A patch of helices joined by a short loop poses a mixed chemical problem for an antibody. Nonpolar surface lies beside amides, charges and exposed backbone, and any polar group that the binder covers needs a partner to replace the water it loses. Here the patch belongs to a DUF1904 family protein, and the binder is an antibody Fv. No experiments were used, so all structures and effects on binding are computed predictions.

Target sequence: MPKLVFKGVKIEEVKALSTQLVDTLAGIANAPRHVFTLECVENPFIYDGEIVTPAPVIQVQWIERGQVVRDQMATAIDQAVRSNGYDHVEIVFSELKKGDYYINAKVY

Starting design: VH: QVQLVQSGAEVKKPGASVKVSCKAFGYTFTDDIIHWVRQAPGQGLEWVGWIFPLVDFTRYAQKFQGRVTMTRDTSISTAYMELSRLRSDDTAVYYCAREAYSRSGLRVSWGQGTMVTVSS VL: DIQMTQSPSSVSASVGDRVTIACQASQYVDIYLNWYQQRPGKAPQLLIYKASRLQSGVPSRFSGSGSGTDFTLTINSLQPEDFATYYCQQYDYSPQTFGGGTKLEIK

Predicted starting complex, target first:
């Protein structure tokens, strides 16, 4: 269910951090490891007419579990990403509402 | 290089508490989960719980809920497991174990074990 | 909690034999299953993670297979040092749980 979308992080870095990060996030969120999916998006960043390499943005789509759990997950994600040499990381959580999520046309 | 050094054997009476320490060497203590696993004499392995030192997050097996507390002191790279209201069936070797993922895969490093004996 | 059932509880085999140990989870755990070896008087040692991946340094005579609920550890060409107790452990969902163990005895 939780989906992490990494923008501005190298694919080999996401691959290397993924197993341990999911292990910790599954414990924090009280969810099975197998429901986590990670995406690595290679896309240009644009600033004032220039193609730039800005700070990574990690988007987390999840079923809301309150601010304490969100803060703990954000800390874990931030540490995992910044340990690869990134100085500034942005993390954005987006709620998956009941009725907005389908698997093989079955709503969850 | 990675080493987990546990506190020494303990003998306790029923109803008492025990606190076992696990000092970590050779890695950044907050990076990795520490598991606690016990083994009664002649018996199998039993997972007690884990702690993620970075955010002081814990999970315990249901049978220990309410009797076990896992803590850490990041300034001295040490994890602790405290078990209260001891019974004779808590007699076991208690292990800490570090779970680490790298590009070469998963490695698990174990402490030497701490024998806790609960007897009248 | 996810119960892990190992079979058999003990097995006797000769050096050179092929030994197979089964592990069954009470619910779906995908590939998130470890195998450990424990020699008498020692801490356990990881053999296999993610159901089939050998930890670095583990001899290739060990192999793991399975997904979902049914898992197998296979030892090809059993060696004297393989006399030990073997445990499966699921780590898909907390609390992480061990199987009851399989004691491998040399005939």
């Amino acid at each position: 269910m939780p989906k992490l979308v990494f923008k501005g992080v190298k694919i080999e870095e996401v691959k290397a951090l993924s197993t341990q990060l999911v292990d910790t996030l599954a414990g924090i969120a009280n969810a099975p490891r197998h429901v986590f999916t990670l995406e690595c998006v290679e896309n240009p960043f644009i600033y004032d007419g220039e193609i730039v390499t800005p700070a990574p943005v990690i988007q987390v789509q999840w079923i809301e579990r309150g601010q304490v759990v969100r803060d703990q997950m954000a800390t874990a994600i931030d540490q995992a990403v910044r340990s690869n040499g990134y100085d500034h990381v942005e993390i954005v959580f987006s709620e998956l509402k009941k009725g907005d999520y389908y698997i093989n046309a079955k709503v969850y | 290089q990675v080493q987990l050094v546990q506190s020494g054997a303990e003998v306790k009476k029923p109803g008492a508490s025990v606190k076992v320490s696990c000092k970590a060497f050779g890695y950044t203590f907050t990076d990795d989960i520490i598991h606690w696993v016990r083994q009664a004499p002649g018996q199998g392995l039993e997972w007690v719980g884990w702690i993620f030192p970075l955010v002081d997050f814990t999970r315990y097996a249901q049978k220990f809920q309410g009797r076990v507390t896992m803590t850490r002191d990041t300034s001295i790279s040490t994890a602790y497991m405290e078990l209260s209201r001891l019974r004779s069936d808590d007699t076991a070797v208690y292990y800490c174990a570090r779970e680490a993922y790298s590009r070469s895969g998963l490695r698990v490093s174990w402490g030497q074990g701490t024998m806790v004996t609960v007897s009248s | 909690d996810i119960q892990m059932t190992q079979s058999p509880s003990s097995v006797s085999a000769s050096v050179g034999d092929r030994v197979t140990i089964a592990c069954q989870a009470s619910q779906y755990v995908d590939i998130y299953l470890n195998w450990y070896q424990q020699r008498p008087g020692k801490a356990p040692q990881l053999l296999i993670y993610k159901a089939s991946r050998l930890q670095s340094g583990v001899p290739s005579r060990f192999s793991g297979s399975g997904s979902g609920t049914d898992f197998t550890l296979t030892i090809n060409s059993l060696q004297p040092e393989d006399f030990a107790t073997y445990y499966c452990q699921q780590y898909d969902y907390s609390p992480q749980t061990f199987g009851g163990g399989t004691k491998l005895e040399i005939k």

Numbering runs sequentially along each chain and follows no antibody scheme. Binder residues are marked VH or VL, and unmarked residues are the target's. Each step makes one or more swaps in the working design, the best variant so far, and is judged against it.

The first step swaps I to P at position 33 of VH, in CDR-H1. Predicted affinity is about the same. Isoleucine only grazes the target's D23 and T24, and proline similarly grazes Q20 and D23, so there seems to be little contact to lose or gain. Isoleucine stays.

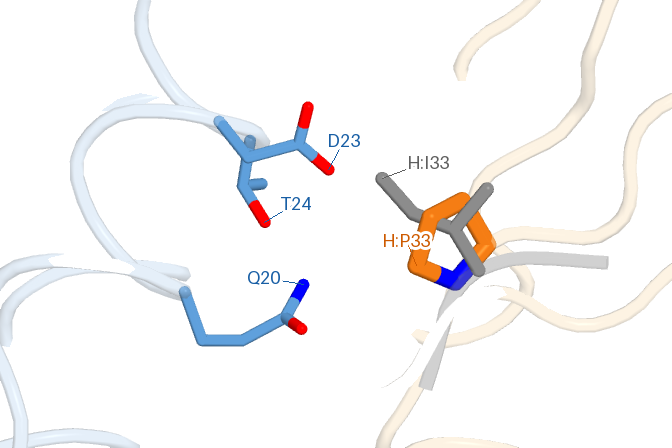
VH I to P at position 33, with the old side chain gray, the new one orange and target residues Q20, D23 and T24 blue. These views use one predicted model apiece and draw its polar contacts as dashes; the text counts only contacts that most of the models share.

In CDR-H3, R to H at position 103 of VH leaves predicted affinity essentially unchanged. Neither side chain keeps a lasting contact with the target, which probably explains why arginine's length and charge are dispensable. The swap is not kept.

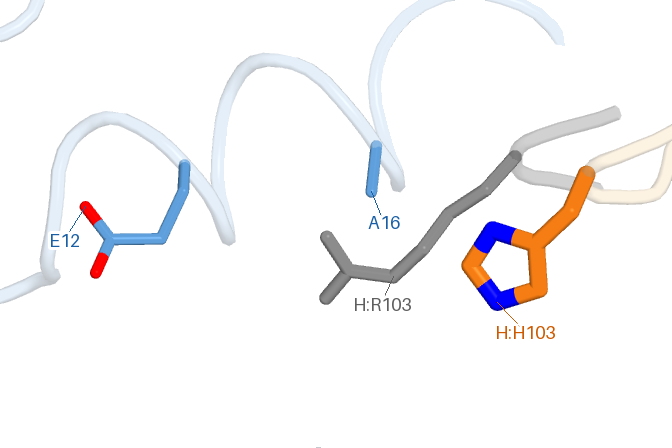
VH R to H at position 103, with target E12 and A16.

Next comes L to I at position 54 of VH, in CDR-H2, and predicted affinity holds level. Leucine rests against the target's T75 and Q79. Isoleucine, which branches closer to the backbone, keeps only Q79, and the hydrogen bond from VH D31 to Q79 also goes. These particular losses appear tolerable, but nothing is gained and leucine remains.

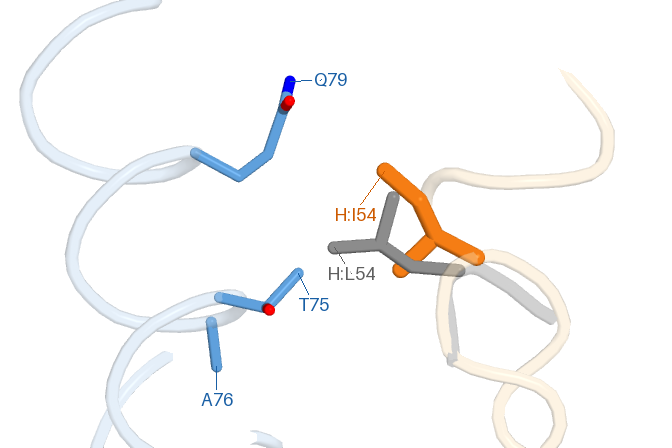
VH L to I at position 54, with target T75, A76 and Q79.

The following step combines F to L at position 52 and V to N at position 55 of VH with D to T at position 30 of VL. Predicted affinity is much lower. In the working design, VH F52 lies against T24 and I28, VH V55 against Q72 and T75, and VL D30 against H34. The variant cannot be placed reliably on the target, so its contacts are unknown. A polar amide may be costly within the nonpolar face of CDR-H2, but no swap can be blamed separately, and all are dropped.

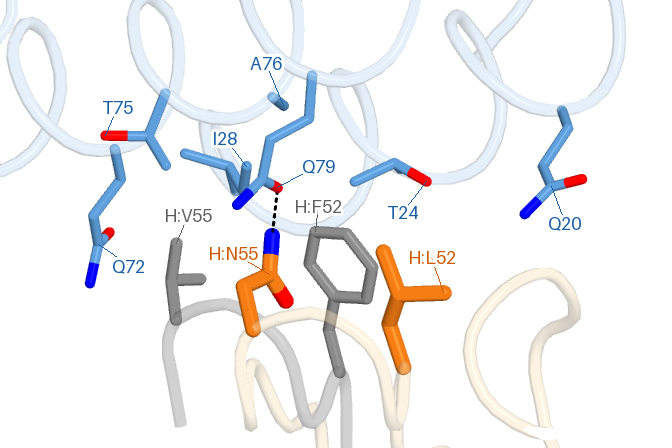
VH F to L at position 52 and V to N at position 55, with target residues including T24, I28, Q72 and T75.

With D to P at position 92 of VL, in CDR-L3, predicted affinity is far lower. The aspartate sits against P32 and H34, pairs its backbone with that of R33, and makes further hydrogen bonds to the backbone of R33 and H34 and to the H34 side chain. No dependable bound structure emerges for the variant. Proline has neither a backbone NH nor a carboxylate, so it plausibly dismantles this network. Aspartate is retained.

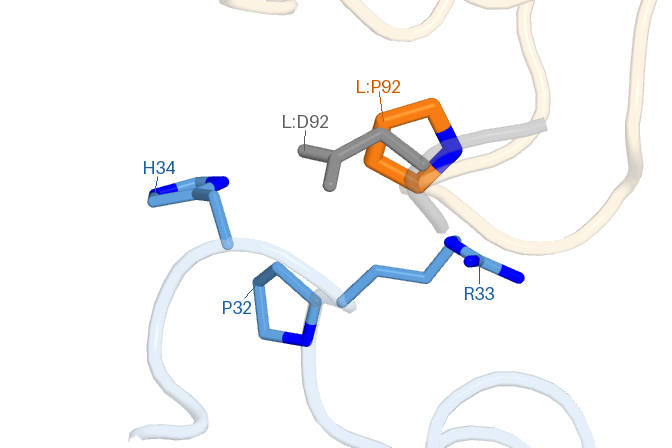
VL D to P at position 92, overlaid on the working design's pose beside target P32, R33 and H34.

Another step swaps D to G at position 31 and F to Y at position 52 of VH, along with D to T at position 92 of VL. The result is much lower predicted affinity. VH D31 normally hydrogen bonds to Q79 and, through backbone, to Q20, while VH F52 covers T24 and I28 and VL D92 holds R33 and H34. The variant's placement is uncertain, and with separate parts of the interface altered together, the loss cannot be apportioned. The working design stands.

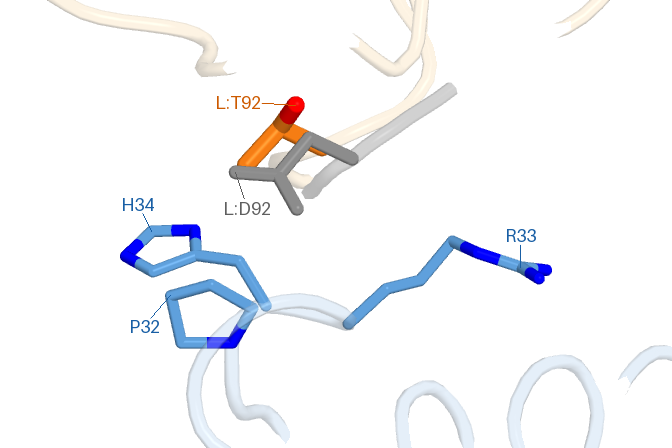
VL D to T at position 92, overlaid on the working design's pose beside target P32, R33 and H34.

Swapping Y to T at position 101 and R to V at position 103 of VH, together with Y to Q at position 28 of VL, gives lower predicted affinity. VH Y101 had spread across T19, Q20 and D23, and VL Y28 had leaned on H34, whereas VH R103 had no stable partner. Losing the aromatic rings is the likelier cause, although the variant yields no trustworthy structure to check this against. None of the swaps is kept.

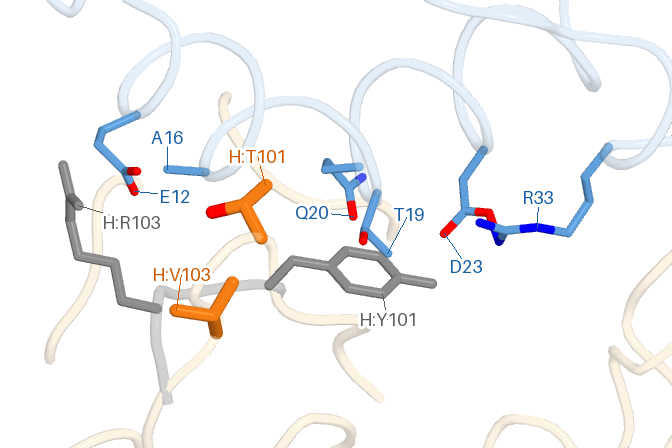
VH Y to T at position 101 and R to V at position 103, with target residues including A16, T19, Q20 and D23.

Back in CDR-H1, the swap is D to N at position 32 of VH. Predicted affinity is higher. Both residues hydrogen bond to Q20, and neighboring VH I33 now settles against D23. Asparagine keeps nearly the same shape while shedding a negative charge, which may help at a site where the target's D23 already has the acidic VH E99 close by. This variant becomes the working design.

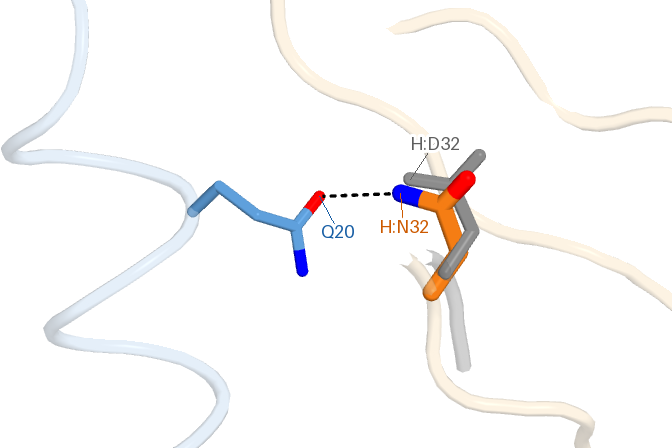
VH D to N at position 32, with target Q20.

The next step joins F to L at position 57 of VH with I to S at position 31 and Q to R at position 96 of VL. Together they give higher predicted affinity. VH L57 keeps the ring's contacts with I28 and Q72 but gives up G27, and VL position 31 has no persistent contact either way. In CDR-L3, glutamine only brushed D23, whereas VL R96 forms a salt bridge with it, despite lying near the positive R33. VL Y93 also gains a hydrogen bond to the N30 backbone, while VH I33 loses its packing. The salt bridge is an attractive explanation, but no step isolates it. All three swaps are carried forward.

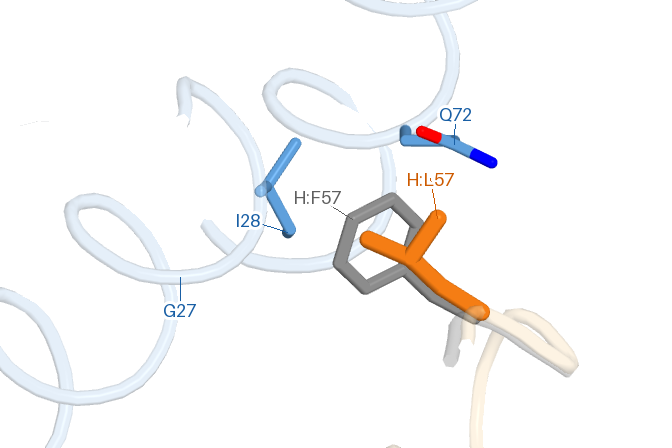
VH F to L at position 57, with target G27, I28 and Q72.

Then L to H at position 57 of VH is tried with D to Y at position 30 and Y to N at position 93 of VL. Predicted affinity comes out lower. VH H57 still meets I28 and Q72 and adds a hydrogen bond to Q72, and VL Y30 still touches H34. VL N93, however, reaches only P32, where tyrosine covered N30, A31 and P32 and bonded to the backbone. VL Y28 also leaves H34, VL D92 leaves P32, and VH R59 loses its bond to the I28 backbone. Thinner coverage of the target's loop may outweigh the new hydrogen bond. The set is discarded.

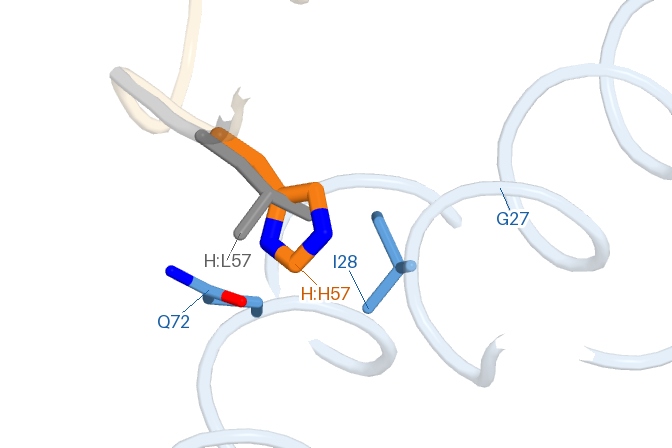
VH L to H at position 57, with target G27, I28 and Q72.

R to S at position 103 of VH makes no appreciable difference to predicted affinity. Like arginine and histidine, the small serine finds no regular partner on the target, again suggesting a permissive position. The working design keeps arginine.

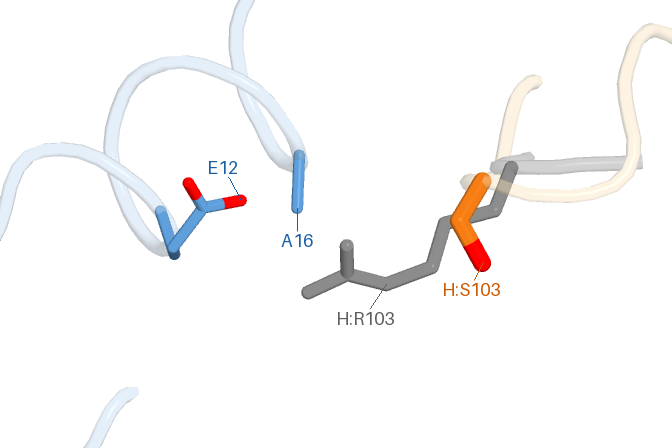
VH R to S at position 103, with target E12 and A16.

A step confined to VH swaps L to I at position 54, R to G at position 59 and R to K at position 103. Predicted affinity is lower. VH R59 had donated hydrogen bonds to the backbone of G27 and I28, which glycine has no side chain to reach. VH I54 again loses T75, VH K103 stays unengaged, and several other contacts shift. Since earlier single swaps at VH positions 54 and 103 were neutral, suspicion falls on position 59. The variant is set aside.

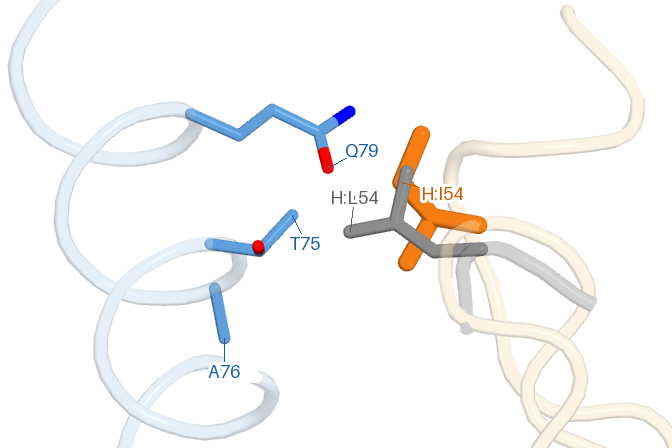
VH L to I at position 54, with target T75, A76 and Q79.

When V to N at position 55 of VH accompanies D to Q at position 30 and D to E at position 92 of VL, predicted affinity is far lower. VH V55 had met Q72 and T75, and both VL aspartates had engaged H34, but the new complex is too uncertain to read. Glutamate preserves the charge of VL D92, yet its extra carbon could misplace the hydrogen bonds. Asparagine at VH position 55 has also appeared in an earlier large loss, so either could be responsible. Nothing is carried forward.

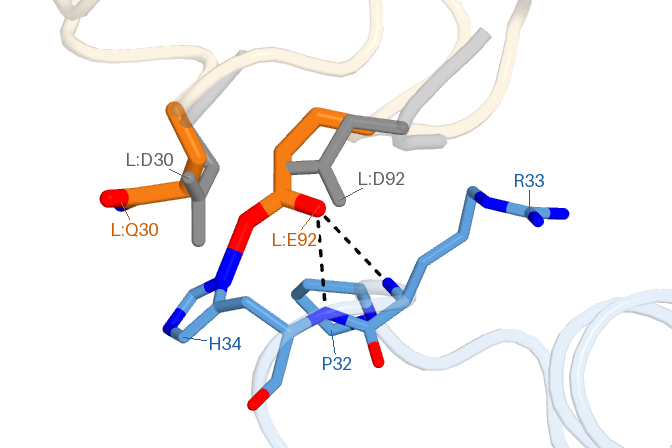
VL D to E at position 92 and D to Q at position 30, with target P32, R33 and H34.

After A to N at position 100 of VH, in CDR-H3, predicted affinity is roughly where it was. Both residues merely skim Q20. Elsewhere VH R103 picks up A16 while VL Y93 lets go of N30, changes that may be minor or may cancel. Alanine stays.

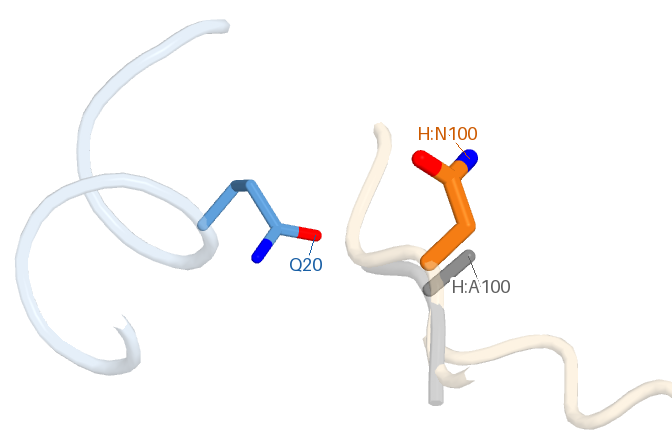
VH A to N at position 100, with target Q20.

R to S at position 59 of VH, in CDR-H2, gives lower predicted affinity. Serine scarcely reaches G27, and arginine's bonds to the G27 and I28 backbone disappear. Some contacts form elsewhere, but VH V55 loses Q72 and VH Y101 loses D23 and R33. Backbone carbonyls at the end of a helix often lack partners, which would suit a long, positive donor. That reading fits the glycine variant too, and arginine is retained.

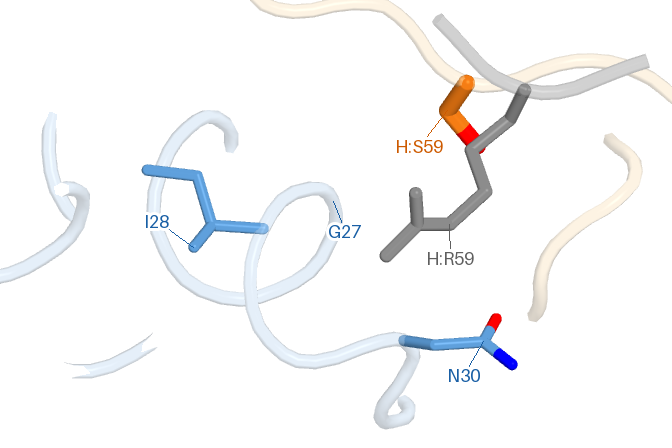
VH R to S at position 59, with target G27, I28 and N30.

In the same CDR, the swap is F to I at position 52 of VH. Predicted affinity is much higher. The ring lay on T24 and I28, whereas isoleucine lies on G27 and I28. Around it, VH I33 gains D23, VH L54 gains A76 and VH V55 gains I28. The compact, branched side chain may let its neighbors sit closer to the helices. This apparently outweighs the lost bonds from VH R59 to the I28 backbone and VL Y93 to the N30 backbone, and the lost contact of VL D92 with P32. The swap joins the working design.

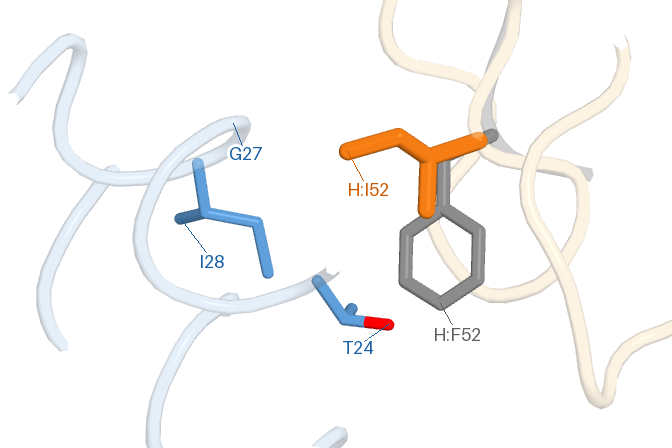
VH F to I at position 52, with target T24, G27 and I28.

The next step makes D to L at position 31 of VH, with D to K at position 92 and R to K at position 96 of VL. This leaves predicted affinity much lower. VH L31 touches Q79 without the former hydrogen bond, though VH T30 now bonds there, and VL K96 preserves the salt bridge to D23. VL K92 lies against P32 and H34 but makes none of aspartate's hydrogen bonds. VH R59 and VH Y101 also lose their bonds to G27 and R33, respectively. The missing network at VL position 92 is the leading suspect, though the swaps are not separated. All are dropped.

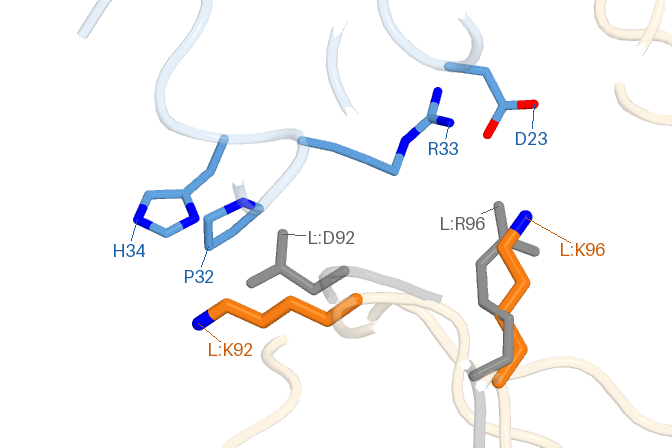
VL D to K at position 92 and R to K at position 96, with target D23, P32, R33 and H34.

With A to G at position 100 of VH, predicted affinity is about unchanged. Glycine, like alanine, has only a glancing contact with Q20, and a backbone hydrogen bond regained between VH D31 and Q20 brings no evident benefit. The methyl group seems unimportant, and the swap is not adopted.

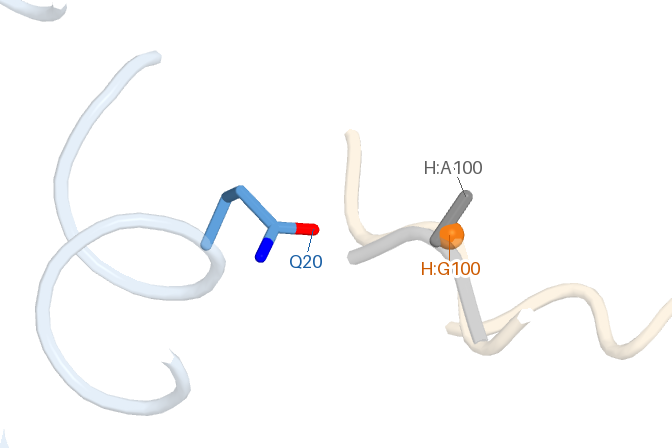
VH A to G at position 100, with target Q20.

The best design overall carries VH N32, I52 and L57 and VL S31 and R96. Its predicted affinity is much higher than that of the start, and its interface is modelled with confidence.

Final design: VH: QVQLVQSGAEVKKPGASVKVSCKAFGYTFTDNIIHWVRQAPGQGLEWVGWIIPLVDLTRYAQKFQGRVTMTRDTSISTAYMELSRLRSDDTAVYYCAREAYSRSGLRVSWGQGTMVTVSS VL: DIQMTQSPSSVSASVGDRVTIACQASQYVDSYLNWYQQRPGKAPQLLIYKASRLQSGVPSRFSGSGSGTDFTLTINSLQPEDFATYYCQQYDYSPRTFGGGTKLEIK

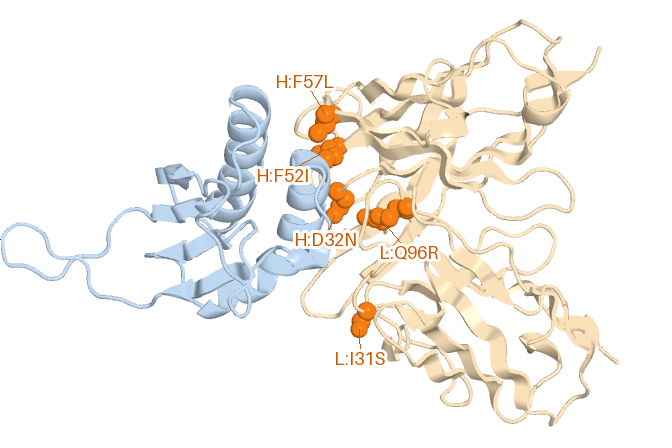
The whole final complex, with the target pale blue, the binder pale orange and side chains that differ from the start as orange spheres.

For this target, the predictions favor compact nonpolar side chains in CDR-H2, where VH I52, L54, V55 and L57 cover G27, I28 and the helix from Q72 to Q79. The evidence is clearest for isoleucine at VH position 52, since leucine and tyrosine there appear only in losing combinations. At the target's loop, they favor aspartate at VL position 92, bonded to R33 and H34 and surrounded by VL tyrosines. They also favor a long donor at VH R59 for the G27 backbone and a neutral amide at VH N32 for Q20. A positive charge at VL position 96 facing D23 and an aromatic ring at VH position 101 look useful, although both rest on combined swaps.

VH positions 100 and 103 tolerate the single swaps tried, without predicted gain. The changes to avoid are replacing VL D92, shortening VH R59 and, less certainly, putting a polar residue at VH position 55 or removing the interface tyrosines.